Q: Which surface of the bacterial transcriptional regulator IlvY does this nanobody cover?

Target: MDLRDLKTFLHLAESRHFGRSARAMHVSPSTLSRQIQRLEEDLGQPLFVRDNRTVTLTEAGEELRVFAQQTLLQYQQLRHTIDQQGRRSLVNYISSAR

Starting nanobody: DVQLVESGGGSVQAGGSLRLSCAASGRLSNFFSMAWFRQAPGKEREFVVAISLIVGYISYADSVKGRFTISVDNAKDTVYLQMNSLKPEDTAVYYCAASQRFIRNRDDADYWGLGTQVTVSS

A model of the two together, with the target as the first chain:
């Protein structure tokens, strides 16, 4: 299980549409389905209710959604912090060189 | 302390355009999603559009699809709502919202702006 798997899962959980999420993630529907199956195998529980009319989360799916939201947000905050440090260092260097 | 400040409201003739801005006092990277809601006189505050800042999913209310576009400028910590082909029924106070979860309805919002008035004349 990695951050890309969490992002793919979370997009599907939010969109509630396999086709839209596959397109957004730039994968085939079968690849999306396999990514979800991998997560279900890792957690030992189904994440979506087996219903061909809707895309609905199980209780385990709801728990993963909360975890994925928190984890991906914290990762984005980390990346932003690192990127700001890099930009600040470049600006300071340019100023100092002049 | 999180503050959201809307701007860009005003009066416009039907068929016209406006662009709303929502400036966050903190960084947008602190939020999972942002949204626009609106409230016409005598009506409940209704969903207009939401965007996940993390996964990029955007959901528009059916009444605004094809006419409104949400966008984000992370460098300015600002979210925009471009409103085209405006109709008198779009007249409302427009509110920016932010959340630690995806916003599907107003109960999902953690923070609200004070609102900006949009008036569309016939």
């Amino acid at each position: 299980m990695d951050l890309r798997d969490l992002k793919t899962f979370l997009h599907l959980a939010e969109s509630r549409h396999f086709g839209r999420s596959a397109r957004a993630m730039h994968v085939s529907p079968s690849t999306l389905s396999r990514q979800i199956q991998r997560l279900e195998e890792d957690l030992g529980q189904p994440l979506f209710v087996r219903d061909n009319r809707t895309v609905t989360l199980t209780e385990a799916g709801e728990e993963l959604r909360v975890f994925a939201q928190q984890t991906l947000l914290q990762y984005q905050q980390l990346r932003h912090t690192i990127d700001q440090q890099g930009r600040r260092s470049l600006v300071n260097y340019i100023s100092s060189a002049r | 302390d999180v503050q959201l400040v809307e701007s860009g409201g005003g009066s416009v003739q039907a068929g016209g355009s406006l662009r709303l801005s929502c400036a966050a006092s903190g960084r947008l990277s602190n939020f999972f999603s942002m949204a626009w809601f609106r409230q016409a006189p005598g009506k409940e505050r209704e969903f207009v559009v939401a965007i996940s800042l993390i996964v990029g999913y955007i959901s528009y209310a059916d009444s605004v699809k094809g006419r409104f576009t949400i966008s984000v400028d992370n460098a300015k910590d600002t979210v925009y709502l471009q409103m085209n082909s405006l109709k008198p029924e779009d007249t409302a106070v427009y509110y920016c919202a932010a959340s630690q979860r995806f916003i599907r309805n107003r109960d999902d919002a953690d923070y609200w702006g004070l609102g900006t008035q949009v008036t569309v004349s016939s």

A: It covers two mostly helical stretches of IlvY, around Leu10 to Arg16 and Gln69 to His80. Numbering is sequential along each chain. All structures and binding effects here are computed, with nothing made or measured.

Q: With that nanobody as the baseline, what does Phe32 to Arg in CDR1 do?

A: Phe32 rests against the target's Leu10 and Gln69. The mutant is predicted to bind far more weakly and is dropped. It cannot be placed reliably on IlvY, perhaps because a charge is poorly tolerated beside leucine.

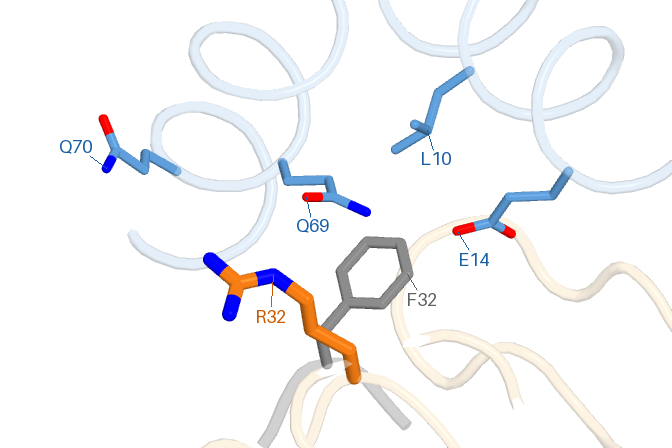
Phe32 (gray) to Arg (orange), with target Leu10, Glu14 and Gln69 in blue. Here and below, any dashes link polar atoms that lie close in one sampled model; the text goes by what most predictions agree on, which may be fewer bonds.

Q: And Ser29 to Gly, also in CDR1?

A: Ser29 lies against target Gln76 and His80. Predicted affinity is about the same, so the baseline stays. Glycine only grazes target Leu73 and Gln77, suggesting that serine's small side chain contributes little.

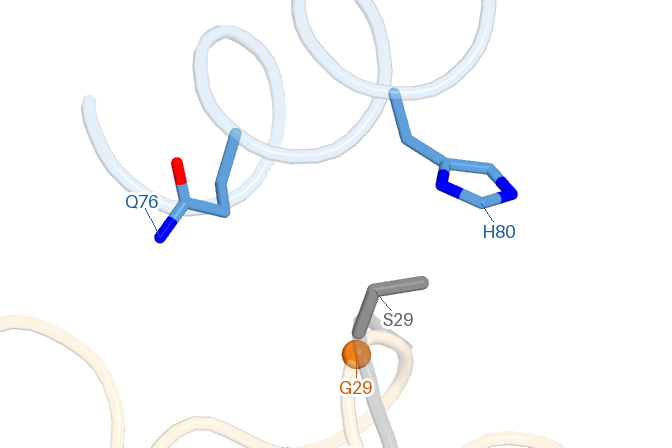
Ser29 to Gly, beside target Gln76 and His80.

Q: What about Tyr57 to Trp in CDR2?

A: Tyr57 covers target His11, Glu14 and Ser15. Computed binding holds level, and tyrosine stays. Tryptophan adds target Arg20, and nanobody Phe102 reaches target Leu10 and Gln69. However, nanobody Val55 loses target His11 and nanobody Arg104 loses a hydrogen bond, so gains and losses may cancel.

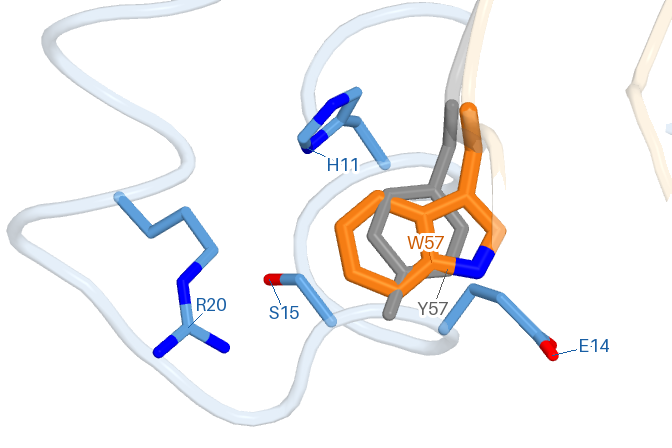
Tyr57 to Trp, with target His11, Glu14, Ser15 and Arg20.

Q: How do Ser52 to Tyr and Val55 to Thr fare together?

A: In CDR2, Ser52 has no steady partner, while Val55 touches target Lys7, Leu10 and His11. Predicted affinity falls sharply, and neither replacement is kept. No dependable binding arrangement emerges. Tyrosine's bulk or threonine's polarity could be responsible.

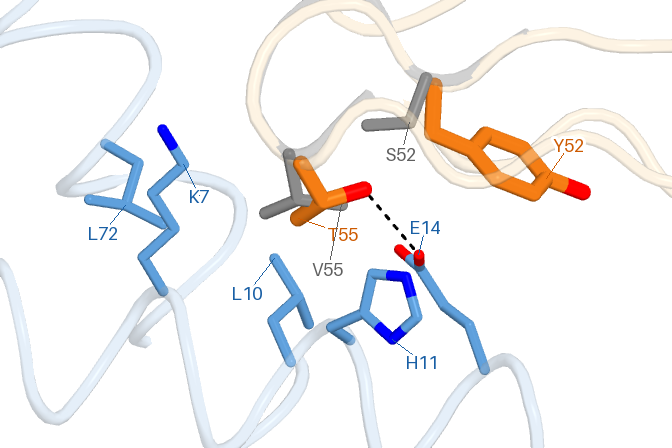
Ser52 to Tyr and Val55 to Thr, near target Lys7, Leu10, His11 and Glu14.

Q: And Phe32 to Gln with Ile54 to Gln?

A: Phe32 meets target Leu10 and Gln69; Ile54, in CDR2, meets target Leu72, Leu73 and Gln76. The pair is expected to hurt and is set aside. Nanobody Gln32, Gln54 and Ser52 hydrogen-bond to the target's Gln69 backbone, Gln76 and Glu14, respectively. These bonds apparently fail to repay the lost nonpolar contact with Leu10 and Leu73.

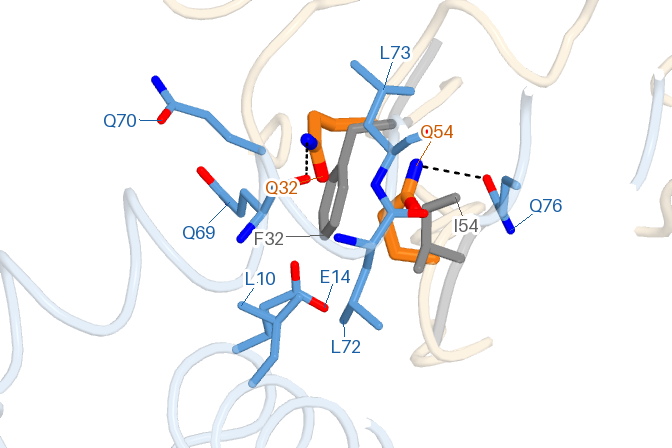
Phe32 to Gln and Ile54 to Gln, with target Leu10, Gln69, Leu72 and Gln76.

Q: What does Tyr57 to Phe do?

A: Tyrosine sits on target His11, Glu14 and Ser15. Predicted binding is essentially unchanged, as is the baseline. Phenylalanine keeps those partners, so the hydroxyl seems dispensable.

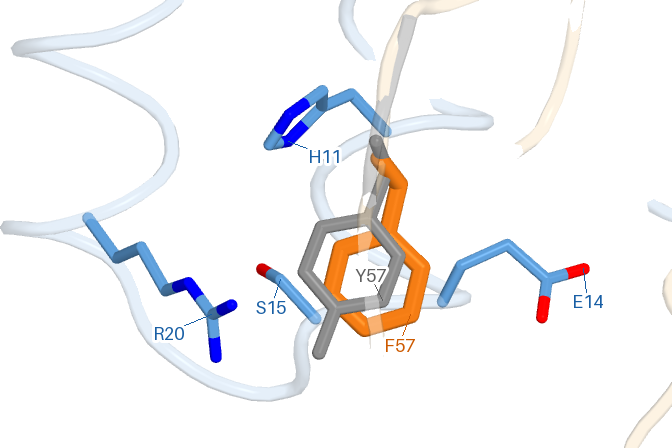
Tyr57 to Phe, against target His11, Glu14 and Ser15.

Q: And Ser29 to Thr?

A: Serine contacts target Gln76 and His80. The replacement is expected to make little difference and is not kept. Threonine touches Gln76 and forms a backbone hydrogen bond to it but loses His80, possibly an even trade.

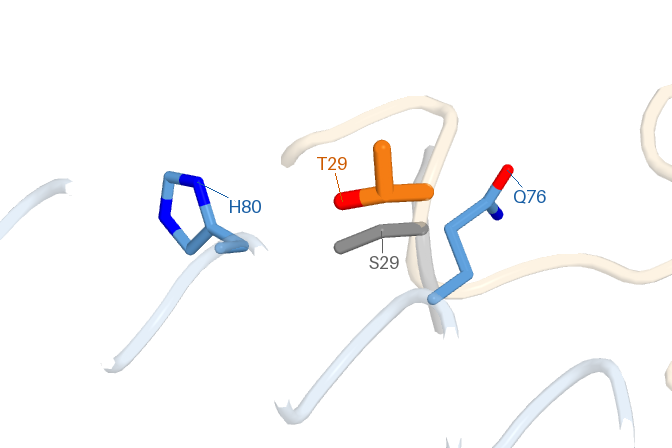
Ser29 to Thr, near target Gln76 and His80.

Q: What about Asn30 to Trp in CDR1?

A: Asn30 only brushes target Leu73 and Gln77. Computed binding hardly moves, so asparagine remains. Tryptophan leans on Gln77, but nanobody Arg27 stops resting on target His80, which may offset the gain.

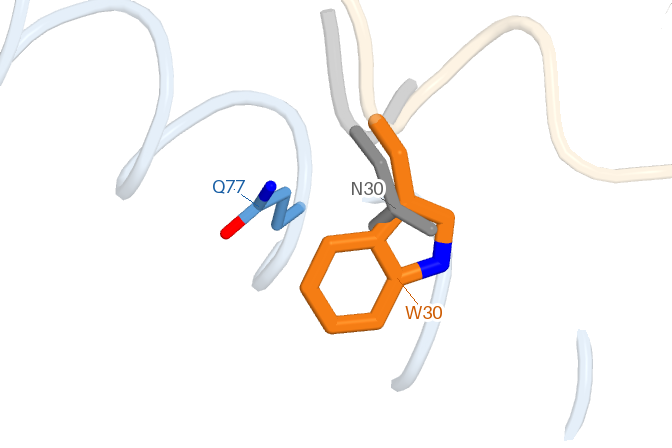
Asn30 to Trp, beside target Gln77.

Q: In CDR3, how does Arg104 to Gln fare?

A: Arg104 hydrogen-bonds to the target's Glu14 backbone, close to the similarly charged target Arg16. Predicted affinity is comparable, and arginine stays. Glutamine makes no lasting contact, so relief from repulsion may balance the lost bond.

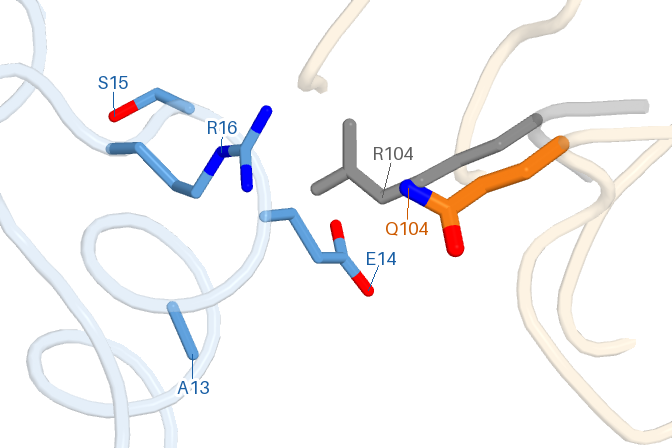
Arg104 to Gln, with target Glu14 and Arg16.

Q: And Ser29 to Tyr?

A: Serine sits against target Gln76 and His80. This mutant is predicted to bind more tightly and becomes the baseline. Tyr29 bonds through its backbone to Gln76 and lies against His80, though nanobody Arg27 loses its packing there. Threonine makes that bond without benefit, so combining it with a ring against histidine probably matters.

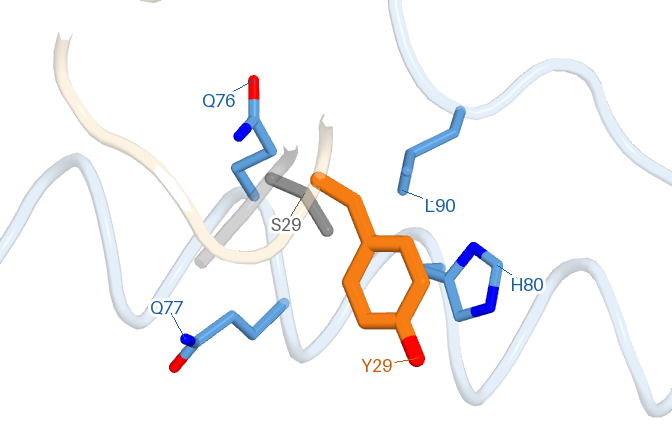
Ser29 to Tyr, with target Gln76, Gln77 and His80.

Q: What does Arg104 to Lys do?

A: In this baseline, Arg104 touches target Glu14, forming a salt bridge and a hydrogen bond to its backbone. Computed binding is about the same, so arginine is retained. Lysine loses those interactions and remains near target Arg16; the contacts do not explain why this costs nothing.

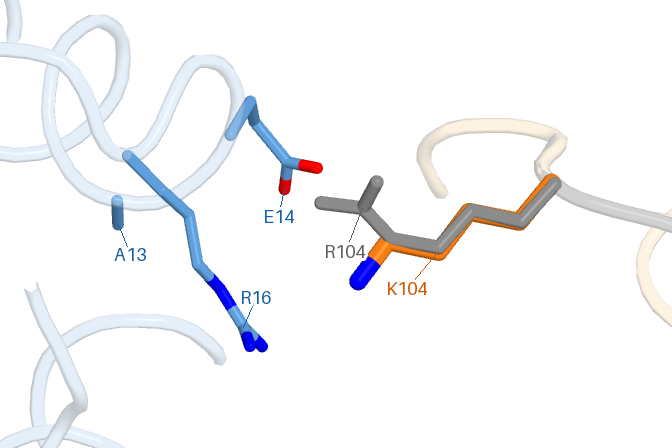
Arg104 to Lys, near target Ala13, Glu14 and Arg16.

Q: How about Val55 to Thr alone?

A: Valine contacts target Lys7, Leu10 and His11. Predicted affinity rises, and Thr55 joins the baseline. It keeps Leu10 and His11, while nanobody Ile54 loses target Leu73. No added contact explains the gain, though a hydroxyl may suit this partly polar patch. Tyr52 now looks the likelier problem in the earlier pair, although the baseline differs.

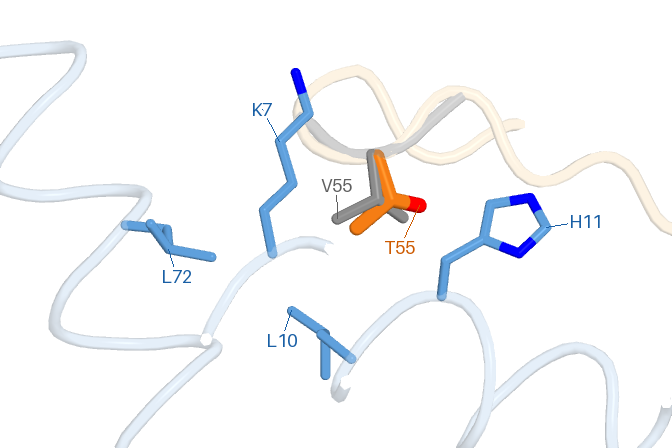
Val55 to Thr, beside target Lys7, Leu10 and His11.

Q: What happens on reverting Tyr29 to Ser?

A: Tyr29 engages target Gln76 and His80. The reversal is predicted to weaken binding, so tyrosine stays. Serine touches Gln76 but lacks the backbone bond and the His80 contact. Nanobody Arg27 returns to His80, apparently without compensating.

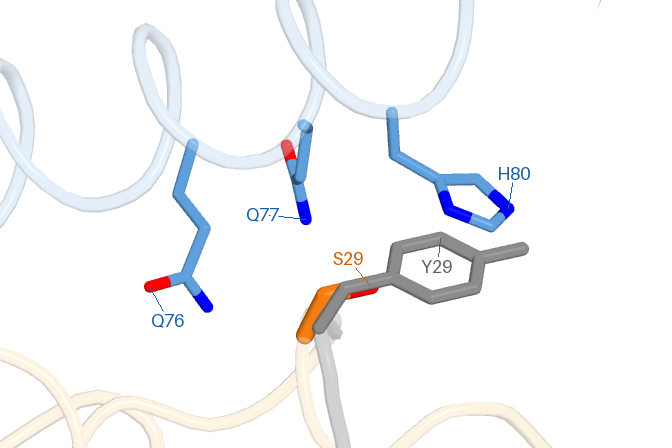
Tyr29 to Ser, with target Gln76, Gln77 and His80.

Q: And Arg101 to Gln in CDR3?

A: Arg101 scarcely reaches target Gln69. Predicted affinity is steady, and the baseline stands. Glutamine's contact is equally faint, suggesting a peripheral position.

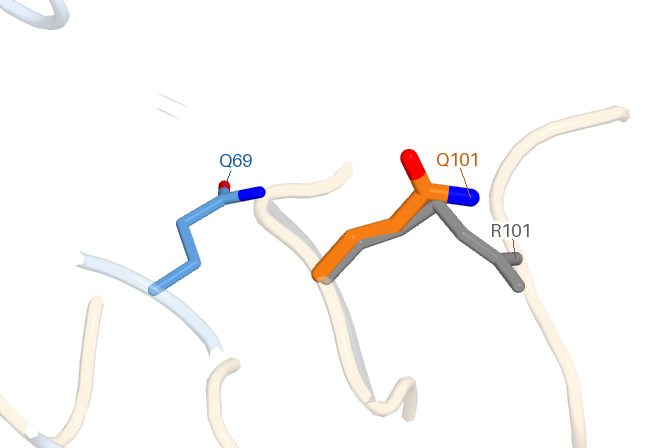
Arg101 to Gln, near target Gln69.

Q: What about Phe32 to Leu with Ile54 to Val?

A: Phe32 touches target Leu10 and Gln69; Ile54 touches target Leu72 and Gln76, with its backbone bonded to target Lys7. Computed binding goes up, and both enter the baseline. Leu32 keeps only Gln69, and Val54 only Leu72.

New hydrogen bonds link the nanobody's Phe31 backbone to target Gln76, its Ser52 to target Glu14, and its Arg104 to the target's Ala13 backbone, while its Phe102 loses a backbone bond to Gln69. Smaller nonpolar side chains may let the loops settle, but neither replacement can be credited alone.

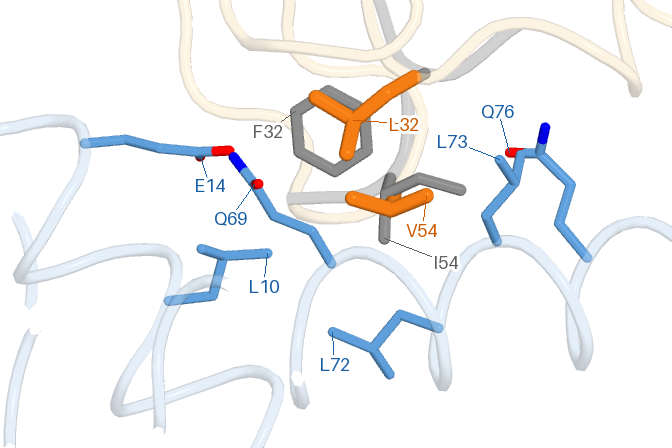
Phe32 to Leu and Ile54 to Val, with target Leu10, Gln69, Leu72 and Gln76.

Q: And Leu28 to Thr with Arg104 to Tyr?

A: Leu28, in CDR1, skims target Gln76. Arg104 bonds to the target backbone at Ala13 and Glu14 and lies against Arg16. Predicted affinity falls, so neither is kept. Thr28 has no steady contact, and Tyr104 keeps Glu14 and Arg16 but loses Ala13. Nanobody Tyr29 and Phe31 also lose their backbone bonds to Gln76, a plausible cause that cannot be assigned to either replacement.

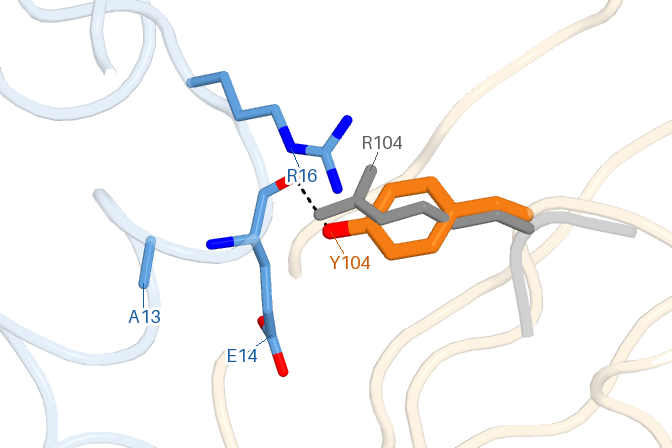
Arg104 to Tyr, beside target Ala13, Glu14 and Arg16.

Q: Where does that leave the design?

A: The best design carries Ser29 to Tyr, Phe32 to Leu, Ile54 to Val and Val55 to Thr. It is predicted to bind far more tightly than the start, with a confidently modelled interface.

Final nanobody: DVQLVESGGGSVQAGGSLRLSCAASGRLYNFLSMAWFRQAPGKEREFVVAISLVTGYISYADSVKGRFTISVDNAKDTVYLQMNSLKPEDTAVYYCAASQRFIRNRDDADYWGLGTQVTVSS

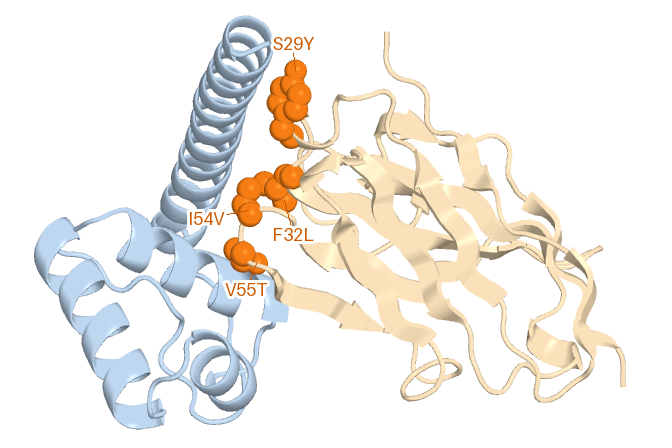
The final complex, with IlvY pale blue, the nanobody pale orange and changed side chains as orange spheres.

Q: What does this target want from a binder?

A: Along one helix, the predictions favor tyrosine at nanobody position 29 against target His80, with CDR1 backbone bonds to target Gln76. They also favor modest nonpolar side chains at 32 and 54, taken together, against target Gln69 and Leu72.

On the other stretch, they favor small hydroxyl-bearing residues at nanobody positions 52 and 55, both hydrogen-bonded to target Glu14 in the final model. Any of the aromatic rings tried at 57 serves over target His11 and Ser15, and 104 tolerates arginine, lysine or glutamine in earlier baselines.

They disfavor arginine at 32, paired glutamines at 32 and 54, Thr28 combined with Tyr104, and probably bulk at 52.